The target was the addiction module antitoxin from the Microgenomates group, possibly a single domain of it.

Target sequence (residues cited without a chain label): MKLNISRSAQKDLDRIENEVVLRISTKIYQLPQNPYPAGSQKLGGNKGYRIRISKYRVIYTIDKAGKLITITKVGHRKEVYR

Starting antibody Fv (heavy chain HC and light chain LC, each numbered sequentially): VH: QVQLQQPGADLVRPGVSVKLSCKASGYTFTDSFMNWVKQRPGQGLEWIGMIDTDDGSTRLSQKFKDKATLTVDKSSSTAYMQLSSPTSEDSAVYYCARRLPGDAEEAYWGQGTLVTVSA VL: DIVLTQSPASLTVSLGQRATISCRASKSLYAYIFYFLEWYQQKPGQPPKLLIYRASKLASGIPARFSGSGSRTDFTLTINPVEADDVATYYCQQVLQYPYTFGGGTKLEIK

Predicted starting complex, target first:
Amino acid sequence: MKLNISRSAQKDLDRIENEVVLRISTKIYQLPQNPYPAGSQKLGGNKGYRIRISKYRVIYTIDKAGKLITITKVGHRKEVYR
Amino acid sequence: QVQLQQPGADLVRPGVSVKLSCKASGYTFTDSFMNWVKQRPGQGLEWIGMIDTDDGSTRLSQKFKDKATLTVDKSSSTAYMQLSSPTSEDSAVYYCARRLPGDAEEAYWGQGTLVTVSA
Amino acid sequence: DIVLTQSPASLTVSLGQRATISCRASKSLYAYIFYFLEWYQQKPGQPPKLLIYRASKLASGIPARFSGSGSRTDFTLTINPVEADDVATYYCQQVLQYPYTFGGGTKLEIK
């Protein structure tokens, strides 16, 4: 499968500190080979999927017909509750 | 307001271990890594290592593997670096430094502690 | 260890001129979609101050006359125009791979 990082997700990643952004990026780039890793959760309303890395979460969508994974949001869990 | 407080100076006898402190305030202490940096007088910056303030795991430069020990005390929001068997080579300013989660555009540094190893 | 070589070691420019400082890495600092290089300014008696992160992004509160550029192993800090407040030593640091090494520094003076 192919990987696309949306402009919004690129902006999210630009704000994340170096230690964490490397770890998050490793997991993101593994999704084409394993789109449903352990701990992935499908979101309701066709809003895609979520994985958690440390105190961060990654939101992505899967277009099976186009064989495309799109990263739509990356955020710290504290920001999500605000 | 994020602050990293370090003592201004410490006079140390050769061979007597010293423990440097870095007290953090204005943020959640366990949400970040604490870095330690050495600077000899008139010289450049040298990265010593870092500690995950949540689980206590460390990364050390190989040069400092047998010289520096990094620890944290969560109850006092304080990071420590212990210098074992100090020599004149260890006379330097020592900084603690960190980033906040989700804030790559800011770096916070302590004022530094000047360690002088007496002859 | 990734070695960072800064040049020049010292630089004298006139007020209002452009200053250019080079940092060359012994290994590419590119990973995924990022360059893991930072620039710091340090004045005597003070801790370093972050100027540039991810090779080209301005840190919070840093004026736009500071800029970073470059790719993979060759990076540049540009100060244009140079002001009196810019008298300092400048360091690059890579934050890709432990240990997070610094360059040797470049001292900027104004004639």

All structures and binding outcomes described here were computational predictions, and none was measured.

The first candidate combined HC Phe33Arg, HC Gly102Ser, LC Phe34Leu and LC Phe36Met, and predicted binding was essentially unchanged. HC Arg33 added salt bridges to target Glu17 and Glu19, but LC Leu34 lost the packing on Leu13 and LC Met36 that on Val21. HC Ser102 hydrogen-bonded only to Tyr56, whereas the glycine backbone had also reached Arg15 and Glu17. Gains and losses may have cancelled, and the starting design remained the incumbent.

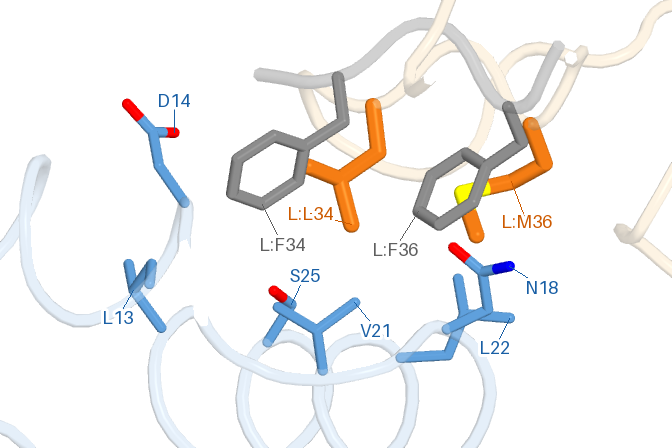
LC Phe36Met and LC Phe34Leu beside target Leu13, Asn18, Val21 and Leu22, with old side chains gray, new ones orange and target residues blue. These views use one predicted model apiece and draw its polar contacts as dashes; the discussion ignores those that don't recur across predictions.

HC Ala104Val, tried alone, scored below the incumbent in the model. Valine extended the packing from Arg15 to Ile16 and Glu17, but HC positions 103 and 104 both lost their backbone hydrogen bonds to Arg15. Although HC Gly102 now paired with that backbone, the branched side chain seemed to disturb the fit of CDR-H3.

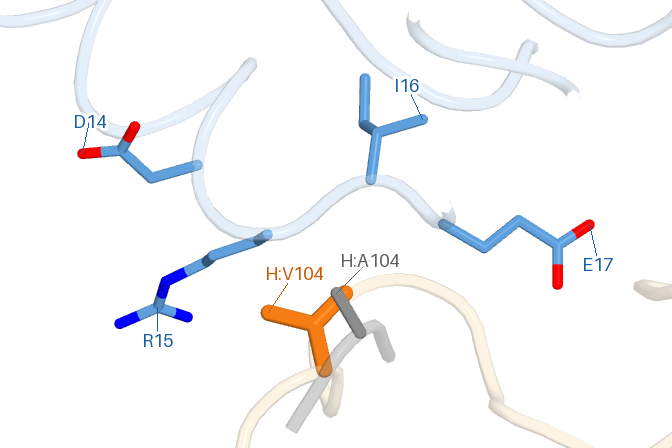
HC Ala104Val with target Asp14, Arg15, Ile16 and Glu17.

With HC Asp103Lys, predicted binding was improved. Lysine made the same backbone hydrogen bond to Arg15 as aspartate had, while LC Tyr98 and LC Tyr100 lost their hydrogen bonds to Glu19. The contacts therefore did not explain the benefit of reversing this charge. The candidate became the incumbent.

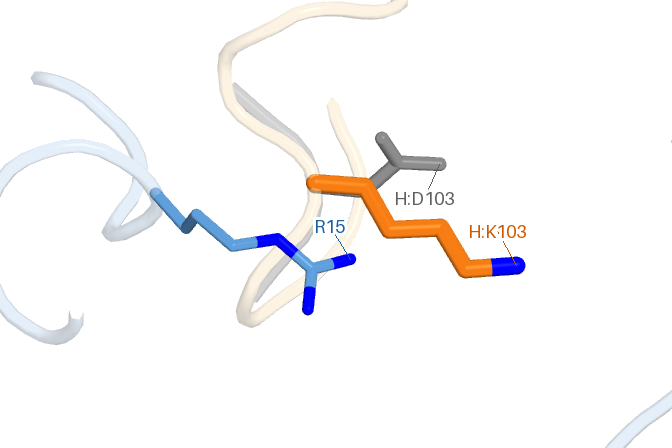
HC Asp103Lys next to target Arg15.

Pairing LC Tyr32Glu with LC Lys57Asp made the design far less likely to bind, by the model, and it could not be placed reliably on the target. The tyrosine had lain against helical residues Leu22, Ser25, Thr26 and Tyr29, hydrogen-bonding to Thr26, and the lysine had formed a salt bridge with Asp14. Removing a broad aromatic surface and setting an acid opposite Asp14 were both plausible costs, though they were not separated.

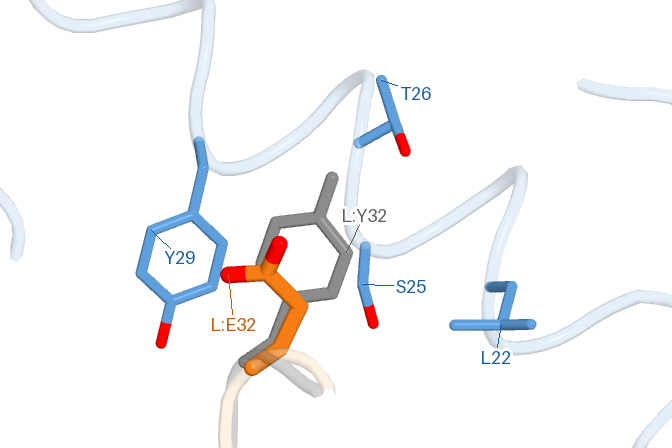
LC Tyr32Glu, superimposed on the earlier design's pose, with target Leu22, Ser25, Thr26 and Tyr29.

HC Ala104Val was then tried alongside the carried HC Lys103, and it scored about level with the incumbent in silico. Valine again reached Ile16 and Glu17, this time keeping the backbone bond to Arg15. The two LC tyrosine bonds to Glu19 returned, but LC Lys57 lost its contact with Asp14. Preserved backbone pairing may explain why valine was tolerated in this background. The swap was not kept.

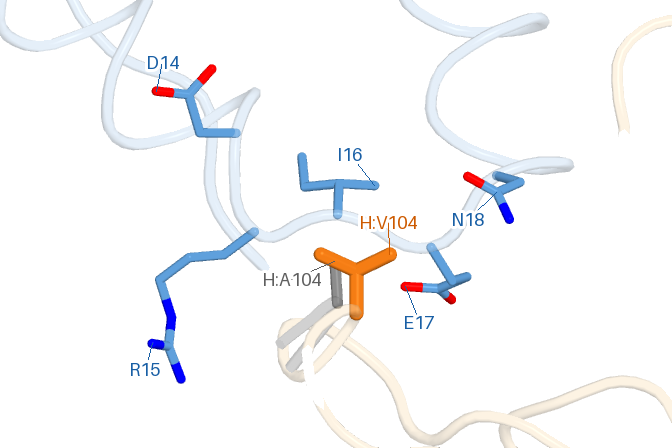
HC Ala104Val along the target stretch from Asp14 to Asn18.

A candidate bearing HC Lys103Tyr and LC Phe36Val underperformed by a wide margin in silico. HC Tyr103 retained the backbone bond to Arg15. LC Val36 touched only Leu22, where phenylalanine had also covered Val21, and both LC Tyr32 and LC Leu96 lost their packing on Leu22. Thinner coverage of this hydrophobic patch was a likely cause, although the HC swap may have contributed.

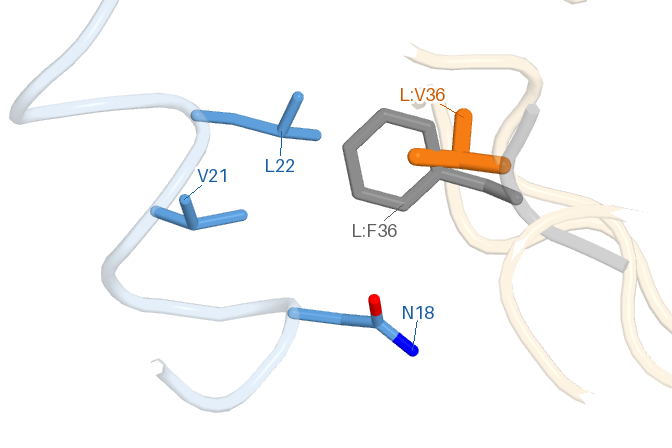
LC Phe36Val facing target Asn18, Val21 and Leu22.

After HC Pro101Ile and HC Gly102Phe, predicted binding was sharply reduced. The glycine backbone had hydrogen-bonded to Arg15, Glu17 and Tyr56, with the proline only grazing the target. The pose now shifted, placing HC Ile101 on Leu22 and HC Phe102 on Val21 and Ser25. The two bulky hydrophobic residues apparently did not suit the loop's polar site, and their new packing did not compensate.

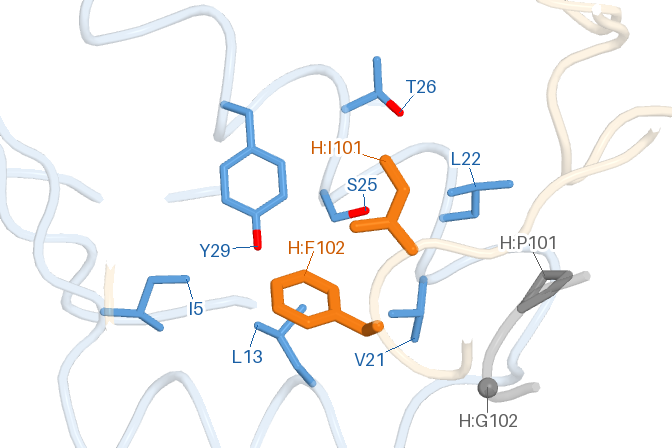
HC Gly102Phe and HC Pro101Ile, with the old binder superimposed on the new pose, near target Val21, Leu22 and Ser25.

HC Ala104Tyr together with LC Glu38Asp scored below the incumbent in the model. The tyrosine kept the Arg15 backbone bond, packed along Arg15 to Asn18 and hydrogen-bonded to Asn18. LC Asp38, one methylene shorter than glutamate, lost its own bond to Asn18, and HC Gly102 lost its bond to Glu17. The added contacts seemed a poor exchange for these polar links.

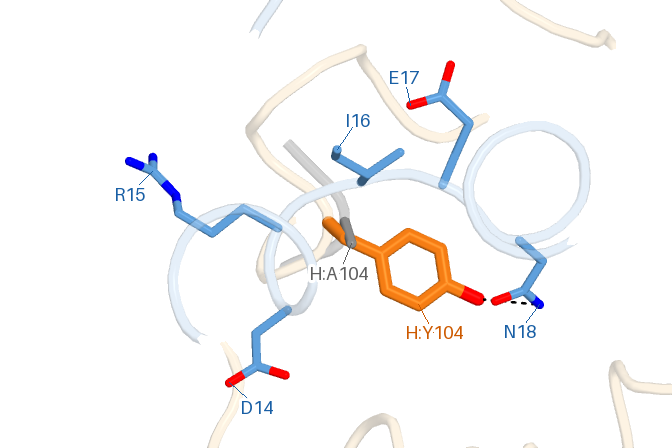
HC Ala104Tyr with target Arg15, Ile16, Glu17 and Asn18.

The next candidate, HC Tyr27Asn with LC Glu38Leu, was less likely to bind, by the model. HC position 27 made no lasting target contact with either residue. LC Leu38 merely brushed Asn18, having no side-chain group to replace the glutamate's hydrogen bond. That loss was the more direct explanation, but an effect of the HC swap on loop shape could not be excluded.

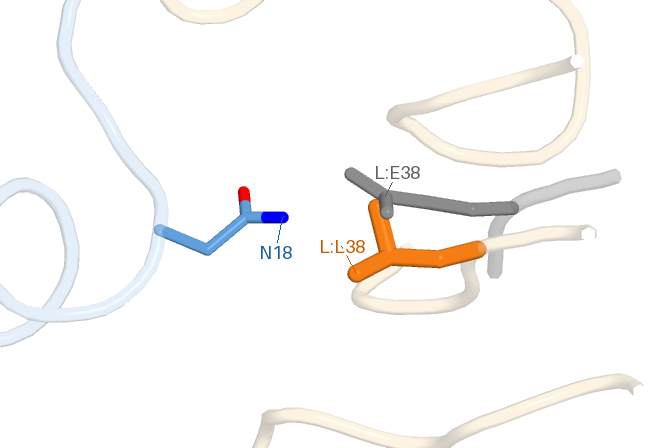
LC Glu38Leu beside target Asn18.

The single swap LC Arg54Leu underperformed in silico. Arginine had hydrogen-bonded to Asn18 and to the backbone of Leu13 and Ile16, where a target helix gives way to a loop. Leucine only packed on Asp14, and the bond from LC Glu38 to Asn18 also disappeared. Helix ends often expose carbonyl groups, so this site probably favored hydrogen-bond donors over a nonpolar side chain.

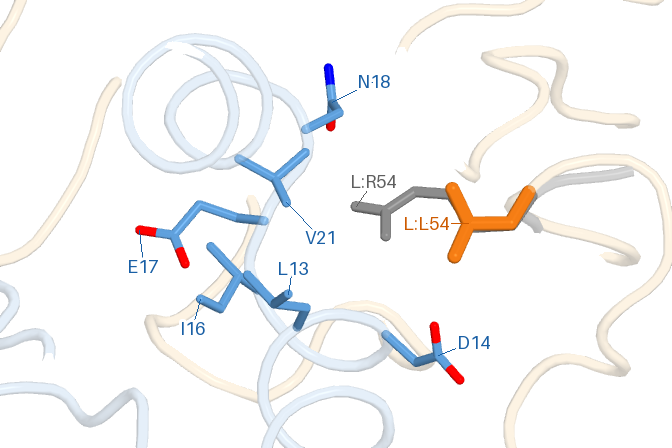
LC Arg54Leu among target Leu13, Asp14, Ile16 and Asn18.

HC Thr28Tyr and HC Pro101Arg left predicted binding about the same. HC position 28 still had no steady contact. Where proline had made only glancing contacts, HC Arg101 packed on Tyr56 and His76 and formed a salt bridge with Glu79. The loss of proline's rigidity may have offset these gains, and neither swap was retained.

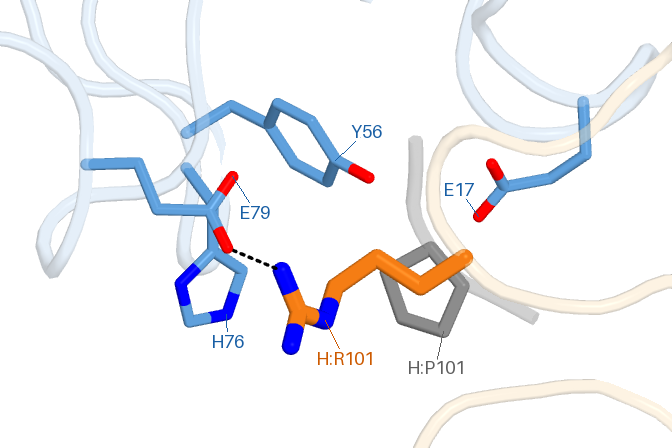
HC Pro101Arg with target Glu17, Tyr56, His76 and Glu79.

The combination of HC Tyr27Phe and HC Phe33Leu outperformed the incumbent in silico. HC Phe27 made no stable contact, and HC Leu33 rested on Glu19 as phenylalanine had. LC Tyr100 regained its hydrogen bond to Glu19, while HC Met50 lost its packing on Glu19 and LC Leu96 on Leu22. These small shifts did not clearly account for the gain or assign it to either swap. Both were carried forward.

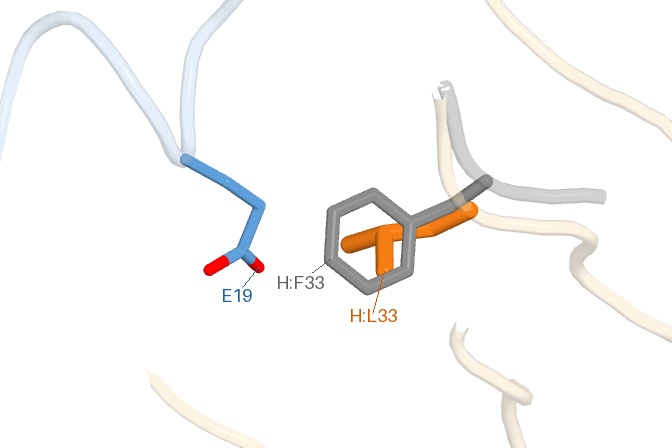
HC Phe33Leu against target Glu19.

With LC Glu38Leu, LC Arg54Asn, LC Leu96Phe and LC Tyr100Lys, the candidate scored far below the incumbent in the model. LC Lys100 gained a salt bridge to Glu19, and LC Phe96, like leucine, scarcely reached Leu22. LC positions 38 and 54, however, lost all their hydrogen bonds to Asn18 and the Leu13 and Ile16 backbone. Dismantling this network probably dominated, in line with the earlier swaps at those positions.

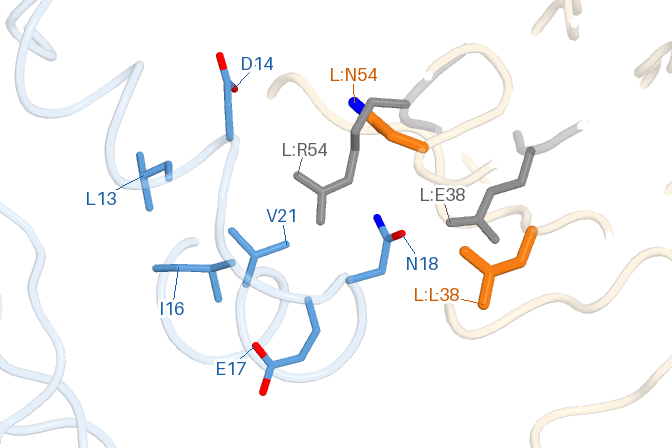
LC Arg54Asn and LC Glu38Leu around target Leu13, Ile16 and Asn18.

Under LC Phe34His, predicted binding was roughly unchanged. Histidine kept the packing on Leu13, gave up Val21 and added a hydrogen bond to Asp14. The position thus appeared to tolerate an exchange of hydrophobic for polar contact, and the incumbent stood.

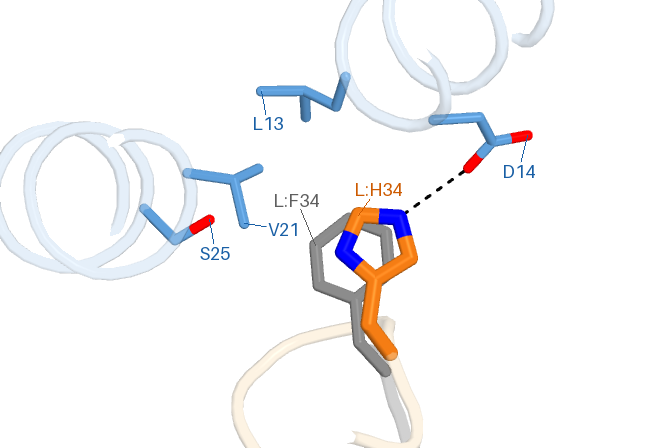
LC Phe34His near target Leu13, Asp14 and Val21.

HC Asp52Glu, HC Gly102Asn, LC Phe34Arg and LC Tyr100Arg together made the design more likely to bind, by the model. The longer HC Glu52 formed a salt bridge with Arg23, where aspartate had made no steady contact. HC Asn102 hydrogen-bonded to Tyr56 and Glu79, and the backbone of HC Pro101 took over the glycine's link to Glu17. LC Arg34 kept the packing on Val21 and bonded to Asn18 and the Leu13 and Ile16 backbone, while LC Arg54 now paired with Asp14. LC Arg100 replaced a hydrogen bond to Glu19 with a salt bridge. Better polar complementarity was a plausible reason, though no swap was isolated, and all four were kept.

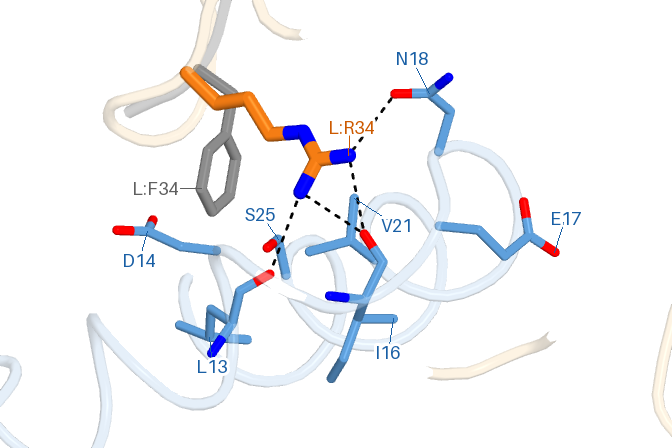
LC Phe34Arg with target Leu13, Ile16, Asn18 and Val21.

This last candidate was the best overall, with predicted binding greatly improved over the start and a confidently modelled interface. It carried Tyr27Phe, Phe33Leu, Asp52Glu, Gly102Asn and Asp103Lys in the HC, and Phe34Arg and Tyr100Arg in the LC.

Final design: VH: QVQLQQPGADLVRPGVSVKLSCKASGFTFTDSLMNWVKQRPGQGLEWIGMIETDDGSTRLSQKFKDKATLTVDKSSSTAYMQLSSPTSEDSAVYYCARRLPNKAEEAYWGQGTLVTVSA VL: DIVLTQSPASLTVSLGQRATISCRASKSLYAYIRYFLEWYQQKPGQPPKLLIYRASKLASGIPARFSGSGSRTDFTLTINPVEADDVATYYCQQVLQYPRTFGGGTKLEIK

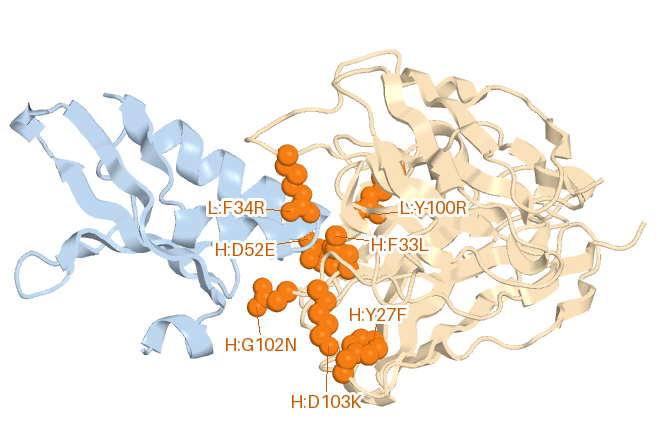
The whole final complex, with the target pale blue, the binder pale orange and side chains that differ from the start as orange spheres.

Overall, the predictions favored a binder that satisfied the polar groups from target Leu13 to Glu19 and covered the adjoining helix. This meant backbone pairing from HC positions 101, 103 and 104 to Glu17 and Arg15, a glutamate at LC 38 long enough to reach Asn18, and an arginine at LC 54 or LC 34 donating hydrogen bonds to the Leu13 and Ile16 backbone. Aromatic residues at LC 32 and LC 36 suited the surface formed by Val21, Leu22 and Tyr29. Around this core, the favored design matched charges, with HC Asp31 opposite Lys55, HC Glu52 opposite Arg23, LC Arg54 opposite Asp14 and LC Arg100 opposite Glu19. Lysine was preferred to aspartate at HC 103, for no evident structural reason.

The predictions disfavored candidates that put bulky hydrophobic residues at both HC 101 and HC 102, shorter or nonpolar residues at LC 38 or LC 54, a small residue at LC 36, or acids at LC 32 and LC 57, although most of this evidence came from combined swaps. Enlarging HC Ala104 brought no predicted gain, and extra salt bridges did not help when established hydrogen bonds or packing were lost alongside them.